# Mutational analysis of an antibody Fv against a histidine kinase

The target is a histidine kinase from Negativicutes, possibly a single domain of it: MENEKQNIINGKEQEIINLTNDLTSPVSAIGDYKIIKCYEAALLGKNDMPYDVNGLVEQRQAVRDKINALQAEVKALRAEAQAE

The starting Fv, whose heavy (H:) and light (L:) chains are each numbered sequentially, is: VH: QVQLVQSGAEVKKPGASVKVSCKASGYIPSINVANWVRQATGQGLEWMGWMFLGIDSSGYAQKFQGRVTMTRNTSISTAYMELSSLRSEDTAVYYCARVFIEESGGEILFKEVWGQGTTVTVSS VL: QSVLTQPPSVSAAPGQKVTISCSGSSSTFGSLGFYWYQQLPGTAPKLLIYSNNIRSSGIPDRFSGSKSGTSATLGITGLQTGDEADYYCGTADSSGTVSRVFGGGTKLTVL

The two are predicted to dock like this:
């Protein structure tokens, strides 16, 4: 029973790691690198962005929402394990 | 509507360090860029460097390499600038300016907001 | 290092028009966007114009910007006594790590 809850927690924590990598990886389609390039273009006074900023922000927000939901699930599971 | 509030005035002796904070009050996107700019009395603006909040990226002006350290605490929307080995020539007002891109009605807007400034006086 | 040159001062009467010039060295200024800042006495700078001619949010259309070659110009029409301030041009410098460069500033007096 406790081992099963810990296995579920471990799986959710691994999914959080994978989703976080989607935000931070230099090869991700929605990675931090693309946001940095947009800000560099803005600082250089360029009017056209190298990437679709609206699309990036929307897709990244969906990933952050999923991460937040998983973190809440892990927190709830850990609270259940302590109450037992 | 976002306001940047910087830490209070500092008086330092040569050779000391100073750390200036810059906290955003109100809404600001979690990803933004803190720029640090100083202005000696009666002088122009001098850029010191930049640091992202929400992303691990920064860059320092060559003049300040080795003396400046910029840090952040993204959870409280605060940027920090520390300048070490202070000299009398470092006496200035130190500003933070936050740059961010904001979306409104499908339009991309560039925003830049400045803090009130922090006076640092270096005297023996 | 890149240098942005501004006249040290300009003046004009209320209701008039004034222009403030900003001239860059010949390095990379031809492809860069220019910024303009207003600094009222005793206050922090405020962004007026970015990307040569785009007004920042809340800036009235009597402020305008333009660029020609390596030079930029801030125009102010319908001058008001509250426009009396220091004005700075700025640009990015991409000859190494992306950085910012400011002009020396222009004091506008409204008489």
């Amino acid at each position: 029973m406790e081992n099963e809850k810990q296995n579920i927690i471990n799986g959710k924590e691994q999914e959080i790691i994978n989703l976080t990598n989607d935000l931070t990886s230099p090869v991700s389609a929605i990675g931090d690198y693309k946001i940095i390039k947009c800000y560099e273009a803005a600082l250089l006074g360029k009017n056209d962005m190298p990437y679709d900023v609206n699309g990036l922000v929307e897709q990244r927000q969906a990933v952050r929402d999923k991460i937040n939901a998983l973190q809440a699930e892990v927190k709830a599971l850990r609270a259940e394990a302590q109450a037992e | 509507q976002v306001q940047l509030v910087q830490s209070g005035a500092e008086v330092k002796k040569p050779g000391a360090s100073v750390k200036v904070s810059c906290k955003a009050s109100g809404y600001i996107p979690s990803i933004n860029v803190a720029n640090w700019v100083r202005q000696a009395t009666g002088q122009g603006l001098e850029w010191m460097g930049w640091m992202f909040l929400g992303i691990d990226s920064s860059g320092y002006a060559q003049k300040f390499q080795g003396r400046v350290t910029m840090t952040r605490n993204t959870s409280i929307s605060t940027a920090y600038m520390e300048l070490s080995s202070l000299r009398s020539e470092d006496t200035a007002v130190y500003y933070c300016a936050r740059v961010f891109i904001e979306e409104s009605g499908g339009e991309i807007l560039f925003k830049e907001v400045w803090g009130q400034g922090t006076t640092v006086t270096v005297s023996s | 290092q890149s240098v942005l040159t501004q006249p040290p001062s300009v003046s004009a009467a209320p209701g008039q028009k004034v222009t403030i010039s900003c001239s860059g060295s010949s390095s990379t200024f031809g492809s860069l966007g220019f910024y303009w800042y207003q600094q009222l006495p005793g206050t922090a700078p405020k962004l007026l114009i970015y990307s040569n001619n785009i007004r920042s949010s809340g800036i009235p259309d009597r402020f305008s910007g333009s660029k020609s070659g390596t030079s930029a110009t801030l125009g102010i029409t319908g001058l008001q006594t509250g426009d009396e301030a220091d004005y700075y041009c700025g640009t990015a410098d991409s000859s190494g790590t992306v950085s910012r460069v400011f002009g020396g500033g222009t004091k506008l007096t409204v008489l």

All structures and binding effects described here are computational predictions rather than measurements.

## Step 1. H:Phe52 and L:Ser51

The starting design, the first reference, receives the mutations H:phenylalanine 52 to methionine and L:serine 51 to isoleucine. H:Phe52 rests on Ile36 and Tyr39 of the target (whose residues carry no prefix), while L:Ser51 hydrogen-bonds to Asn47 and the Gly45 backbone.

The binder bearing both is predicted to bind worse than the reference. It cannot be placed reliably, and losing either the aromatic ring or the hydroxyl could be responsible.

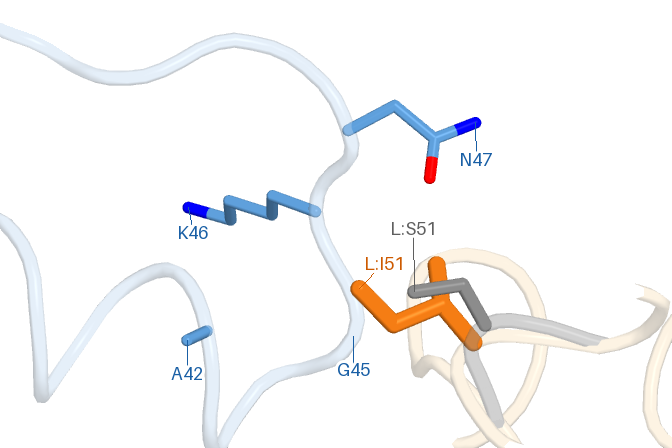
L:serine 51 (gray) to isoleucine (orange), overlaid on the reference pose, with target Ala42, Gly45, Lys46 and Asn47 in blue. In every panel, a dashed line is a polar contact in that particular model; the discussion ignores those that don't recur across predictions.

## Step 2. H:Ile55 and L:Ala92

This step mutates H:isoleucine 55 to tyrosine and L:alanine 92 to arginine. The isoleucine touches Asp32, Ile35 and Ile36, and the alanine touches Leu43 and Leu44.

The variant's computed affinity is lower, so the reference stands. No dependable pose emerges. Both replacements are larger and may crowd the interface, and arginine would bring charge against nonpolar leucines.

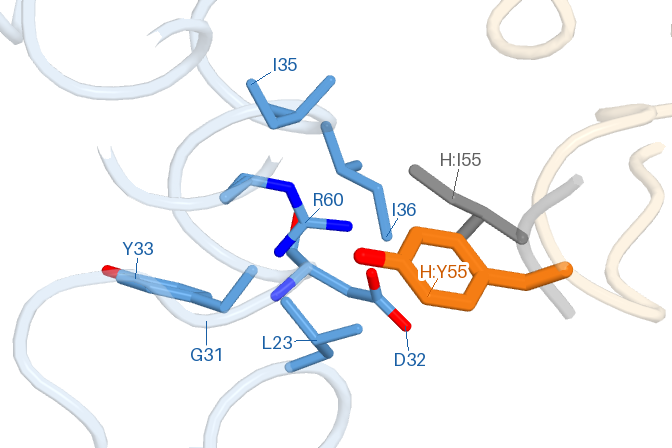
H:isoleucine 55 to tyrosine, overlaid on the reference pose near Asp32, Ile35, Ile36 and Arg60.

## Step 3. H:Glu103 and H:Ile108

In CDR-H3, H:glutamate 103 to valine is paired with H:isoleucine 108 to valine. The glutamate lies against Asn54, which the isoleucine only grazes.

The pair is a large predicted gain for binding and gives the new reference. H:Val103 contacts Val53 and makes a backbone hydrogen bond to Asn54, while H:Val108 meets Asn47 and Met49. Elsewhere, H:Ile31 gains Val53, H:Phe52 gains Ile35 and L:Val98 gains Glu40, although H:Ile55 leaves Ile35 and L:Ser51 loses its bond to Gly45. Compact nonpolar side chains plausibly suit the hydrophobic surface of Met49 and Val53, but neither mutation can be credited alone.

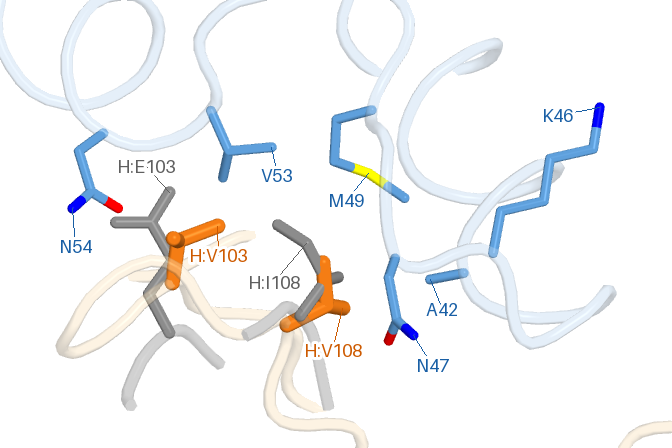
H:glutamate 103 to valine and H:isoleucine 108 to valine near Asn47, Met49, Val53 and Asn54, with the earlier binder overlaid on the new pose.

## Step 4. L:Leu32

Mutating L:leucine 32 to glycine removes a CDR-L1 side chain that leans on Leu44.

Of the two designs, the reference is by far the better predicted binder. The variant has no trustworthy pose. Glycine probably forfeits hydrophobic contact between the leucines and may also loosen the loop.

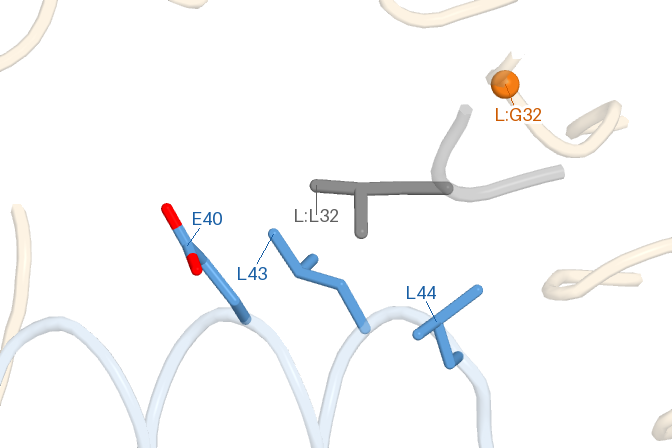
L:leucine 32 to glycine, overlaid on the reference pose near Glu40, Leu43 and Leu44.

## Step 5. L:Val98

L:valine 98 to leucine lengthens a CDR-L3 side chain that touches Glu40.

Predicted binding holds about steady, and the reference is retained. The leucine reaches Tyr39 as well as Glu40, and H:Ile55 regains Ile35, but L:Tyr35 no longer packs against Leu43. These changes may offset one another.

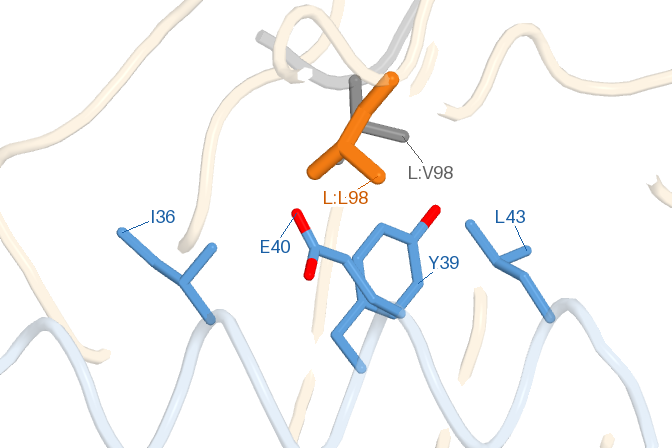
L:valine 98 to leucine, with Ile36, Tyr39, Glu40 and Leu43.

## Step 6. L:Ser31

L:serine 31 to phenylalanine places an aromatic ring where the serine just brushes Leu44.

The binder carrying it is expected to hold the target far less well than the reference. Without a reliable pose, the contacts offer no explanation, though the ring may be too bulky for this part of CDR-L1.

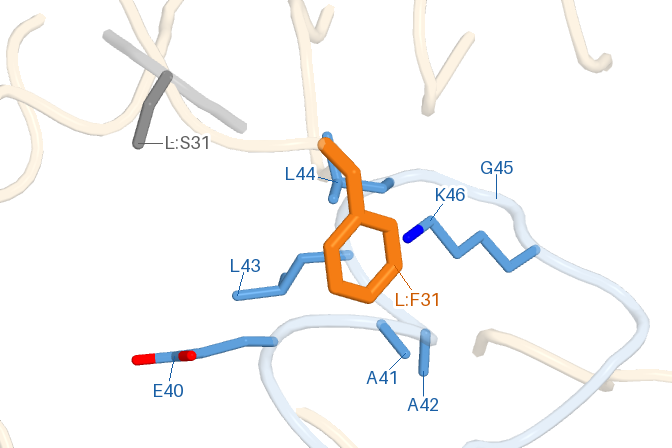
L:serine 31 to phenylalanine, overlaid on the reference pose beside Glu40 through Lys46.

## Step 7. H:Ser30 and H:Val99

Here H:serine 30 to leucine accompanies H:valine 99 to leucine. The serine scarcely reaches Val57, whereas the valine sits against Tyr39.

Modelled affinity falls far below that of the reference. H:Leu30 finds no stable partner, and H:Leu99 touches Tyr39 and Leu43. H:Ile55 gains Ile35 and H:Ile101 gains Tyr39, but H:Val108 loses Asn47 and H:Phe110 loses Leu43. H:Leu99 may displace its CDR-H3 neighbours, or H:Leu30 may disturb CDR-H1.

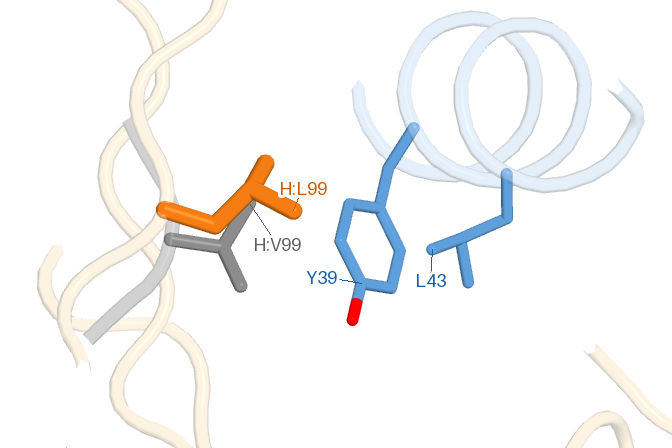
H:valine 99 to leucine, with Tyr39 and Leu43.

## Step 8. H:Ile31 and H:Ile101

The mutations are H:isoleucine 31 to valine and H:isoleucine 101 to lysine. H:Ile31 bridges Ile35 and Val53, and H:Ile101 covers Ala42.

Together they are a large loss for predicted binding and are discarded. The complex cannot be modelled with confidence. Valine may be too short for the bridge, and lysine may bury a charge on a nonpolar surface.

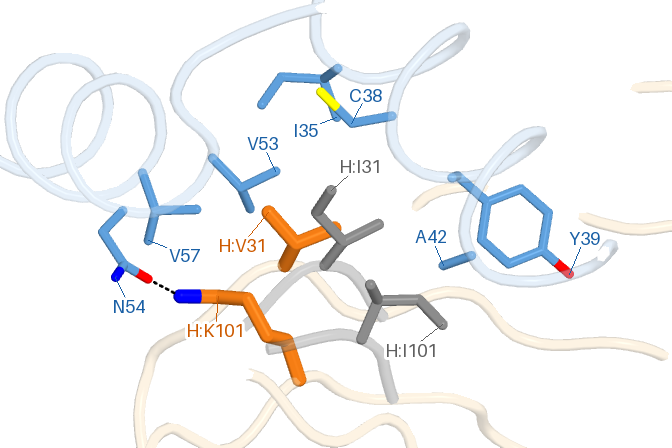
H:isoleucine 31 to valine and H:isoleucine 101 to lysine, with Ile35, Tyr39, Ala42 and Val53.

## Step 9. H:Ile31

H:isoleucine 31 to leucine alters only the branching of the side chain between Ile35 and Val53.

Between variant and reference, the prediction strongly favors the reference, and the variant's placement is uncertain. Since the two residues share their size and nonpolar character, this site probably selects for shape.

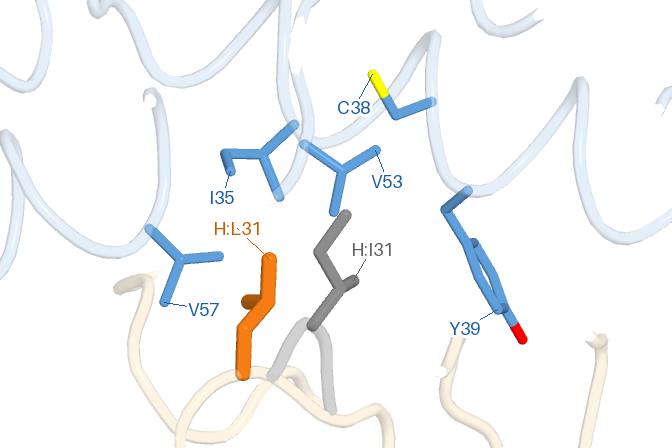
H:isoleucine 31 to leucine, overlaid on the reference pose near Ile35, Tyr39 and Val53.

## Step 10. H:Ile55

H:isoleucine 55 to leucine makes the same exchange in CDR-H2, where the isoleucine contacts Asp32 and Ile36.

Predicted binding improves, and the variant becomes the reference. H:Leu55 keeps both partners and adds Ile35. Branching farther from the backbone apparently fits this face of the target helix better.

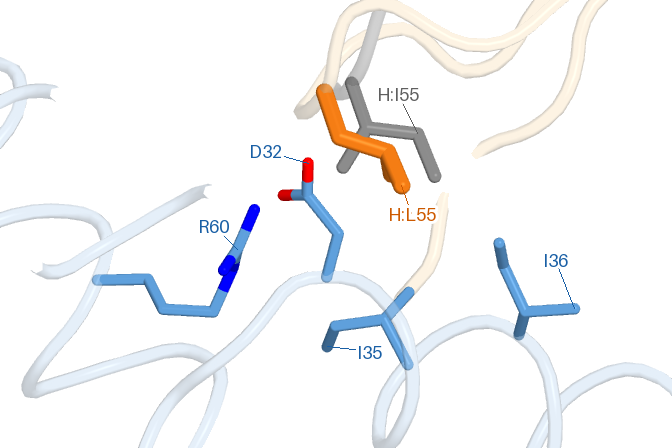
H:isoleucine 55 to leucine, with Asp32, Ile35, Ile36 and Arg60.

## Step 11. L:Ser31

L:serine 31 to lysine introduces a long, charged side chain where the serine makes marginal contact with Leu44.

The binder bearing it is predicted to bind far worse than the reference. No convincing pose is obtained, so the cause is unclear. The loop, in its present sequence context, may accommodate large residues poorly.

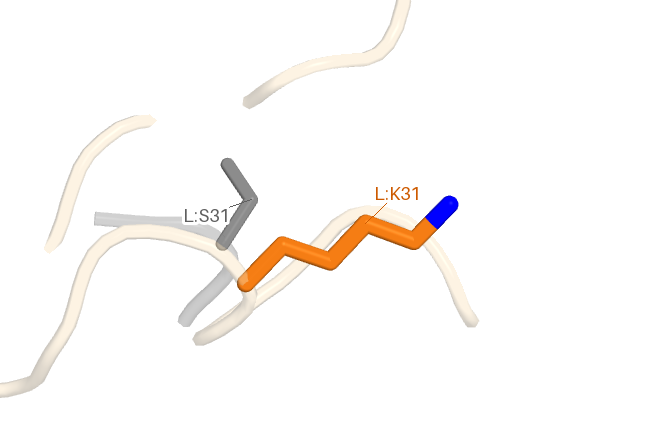
L:serine 31 to lysine, overlaid on the reference pose, with no target residue close enough to draw.

## Step 12. L:Gly33 and L:Val98

L:glycine 33 to alanine is combined with L:valine 98 to leucine. In the current reference, the glycine has no persistent target contact and the valine touches Tyr39.

Computed affinity is higher, and both mutations pass into the new reference. L:Ala33 rests on Leu44, while L:Leu98 spans Tyr39 and Glu40. Because the leucine alone is neutral in step 5, the added methyl group against Leu44 is a plausible cause. However, alanine is not tested alone, and the two may cooperate.

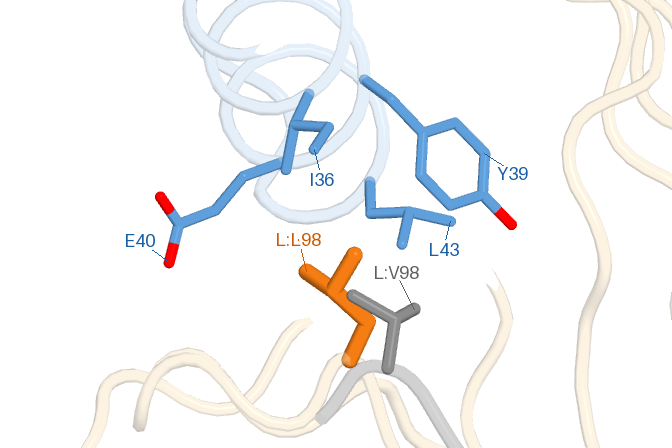
L:valine 98 to leucine beside Ile36, Tyr39, Glu40 and Leu43.

## Step 13. H:Lys111

H:lysine 111 to arginine conserves the charge of a CDR-H3 residue that has no lasting contact with the target.

The mutation is predicted to be roughly neutral and is not kept. Arginine likewise stays clear of the target, which may explain the result, although H:Glu107 and the H:Val108 backbone gain hydrogen bonds to Asn47.

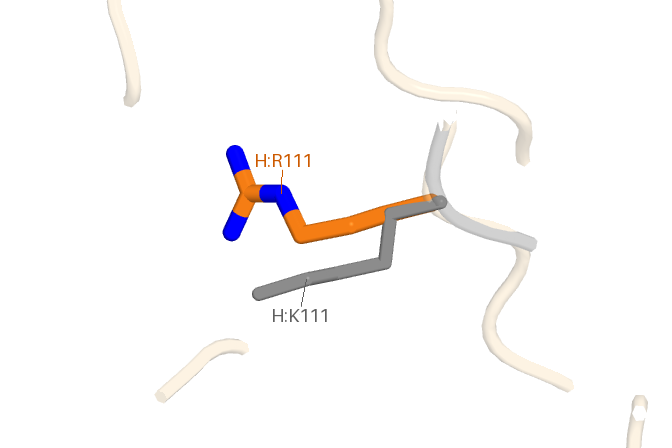
H:lysine 111 to arginine, with no target residue near enough to show.

## Step 14. H:Ser30 and H:Val103

H:serine 30 to glycine and H:valine 103 to alanine both trim side chains. The serine skims Val57, and the valine contacts Val53 and makes a backbone hydrogen bond to Asn54.

Neither design is clearly the better predicted binder, so the reference remains. H:Gly30 still skims Val57, and H:Ala103 keeps Val53 but loses the hydrogen bond. That bond seems dispensable, and a small nonpolar residue may suffice here.

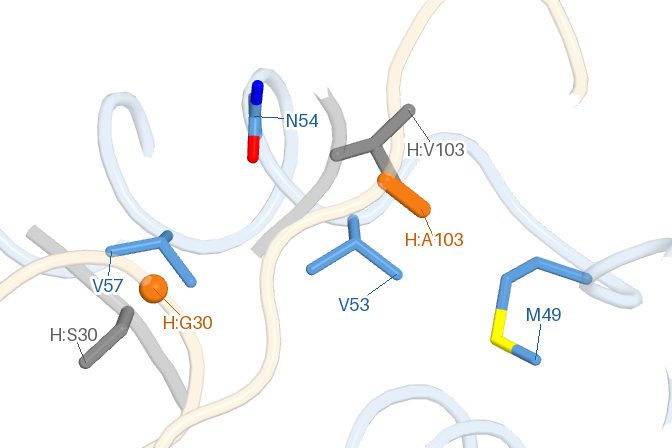
H:serine 30 to glycine and H:valine 103 to alanine, with Met49, Val53, Asn54 and Val57.

## Step 15. H:Ser57 and L:Ser31

H:serine 57 to alanine is joined by L:serine 31 to lysine. The serines lightly touch Ile36 and Leu44, respectively.

Predicted binding is essentially steady, leaving the reference in place. Both new residues keep those faint contacts, which do not explain the contrast with step 11. Tolerance of L:Lys31 may depend on H:Ala57 or on the mutations adopted in step 12.

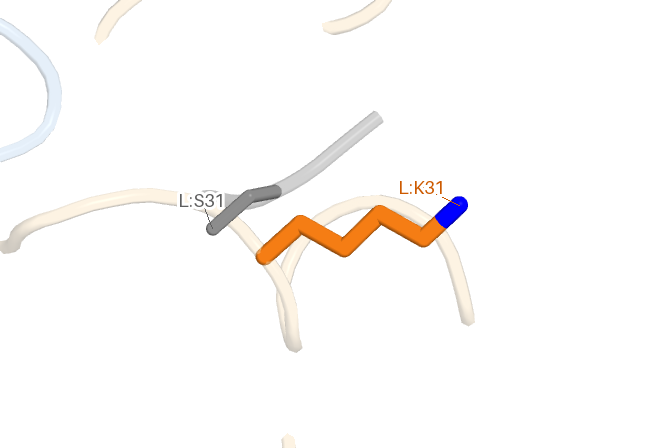
L:serine 31 to lysine, with no target residue within drawing range.

## The final design and what the target favors

The best design is the reference from step 12, predicted to bind far better than the start. It carries H:Leu55, H:Val103, H:Val108, L:Ala33 and L:Leu98: VH: QVQLVQSGAEVKKPGASVKVSCKASGYIPSINVANWVRQATGQGLEWMGWMFLGLDSSGYAQKFQGRVTMTRNTSISTAYMELSSLRSEDTAVYYCARVFIEVSGGEVLFKEVWGQGTTVTVSS VL: QSVLTQPPSVSAAPGQKVTISCSGSSSTFGSLAFYWYQQLPGTAPKLLIYSNNIRSSGIPDRFSGSKSGTSATLGITGLQTGDEADYYCGTADSSGTLSRVFGGGTKLTVL

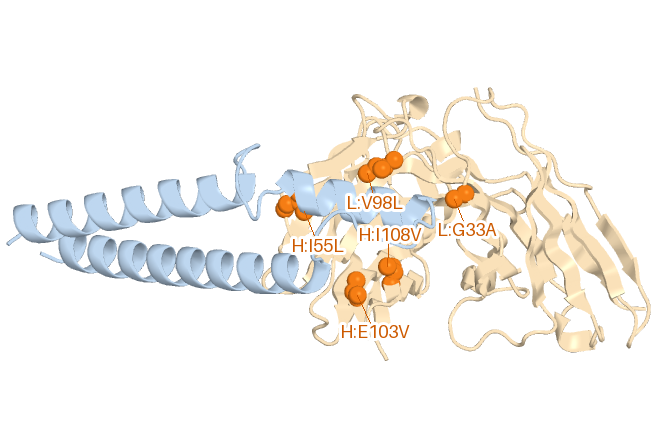
The final complex, with the target pale blue, the binder pale orange and side chains that differ from the start as orange spheres.

The predictions favor a closely fitted, largely nonpolar surface along the target helix from Asp32 to Leu44. Around Ile35 and Ile36, they prefer isoleucine at H:31 and leucine at H:55, alongside the aromatic H:Phe52. Tyr39 is surrounded by that ring, H:Val33, H:Val99 and L:Leu98, while H:Ile101 and H:Phe110 cover Ala42. The small residues L:Ala33, L:Ala92 and L:Ser94 meet Leu43 and Leu44, and compact nonpolar residues at H:103 and H:108 suit Val53 and Met49. Hydrogen bonds complete the interface, from H:Asn35 to Tyr39, the H:Gly54 backbone to Arg60 and Arg64, and L:Tyr35 to the Leu43 backbone.

The predictions disfavor leucine at H:31 and glycine at L:32, and large residues at L:31 are a risk that depends on context. On the weaker evidence of paired mutations, they also argue against charge at H:101 or L:92, added bulk at H:30, H:55 or H:99, and replacing H:Phe52 or L:Ser51.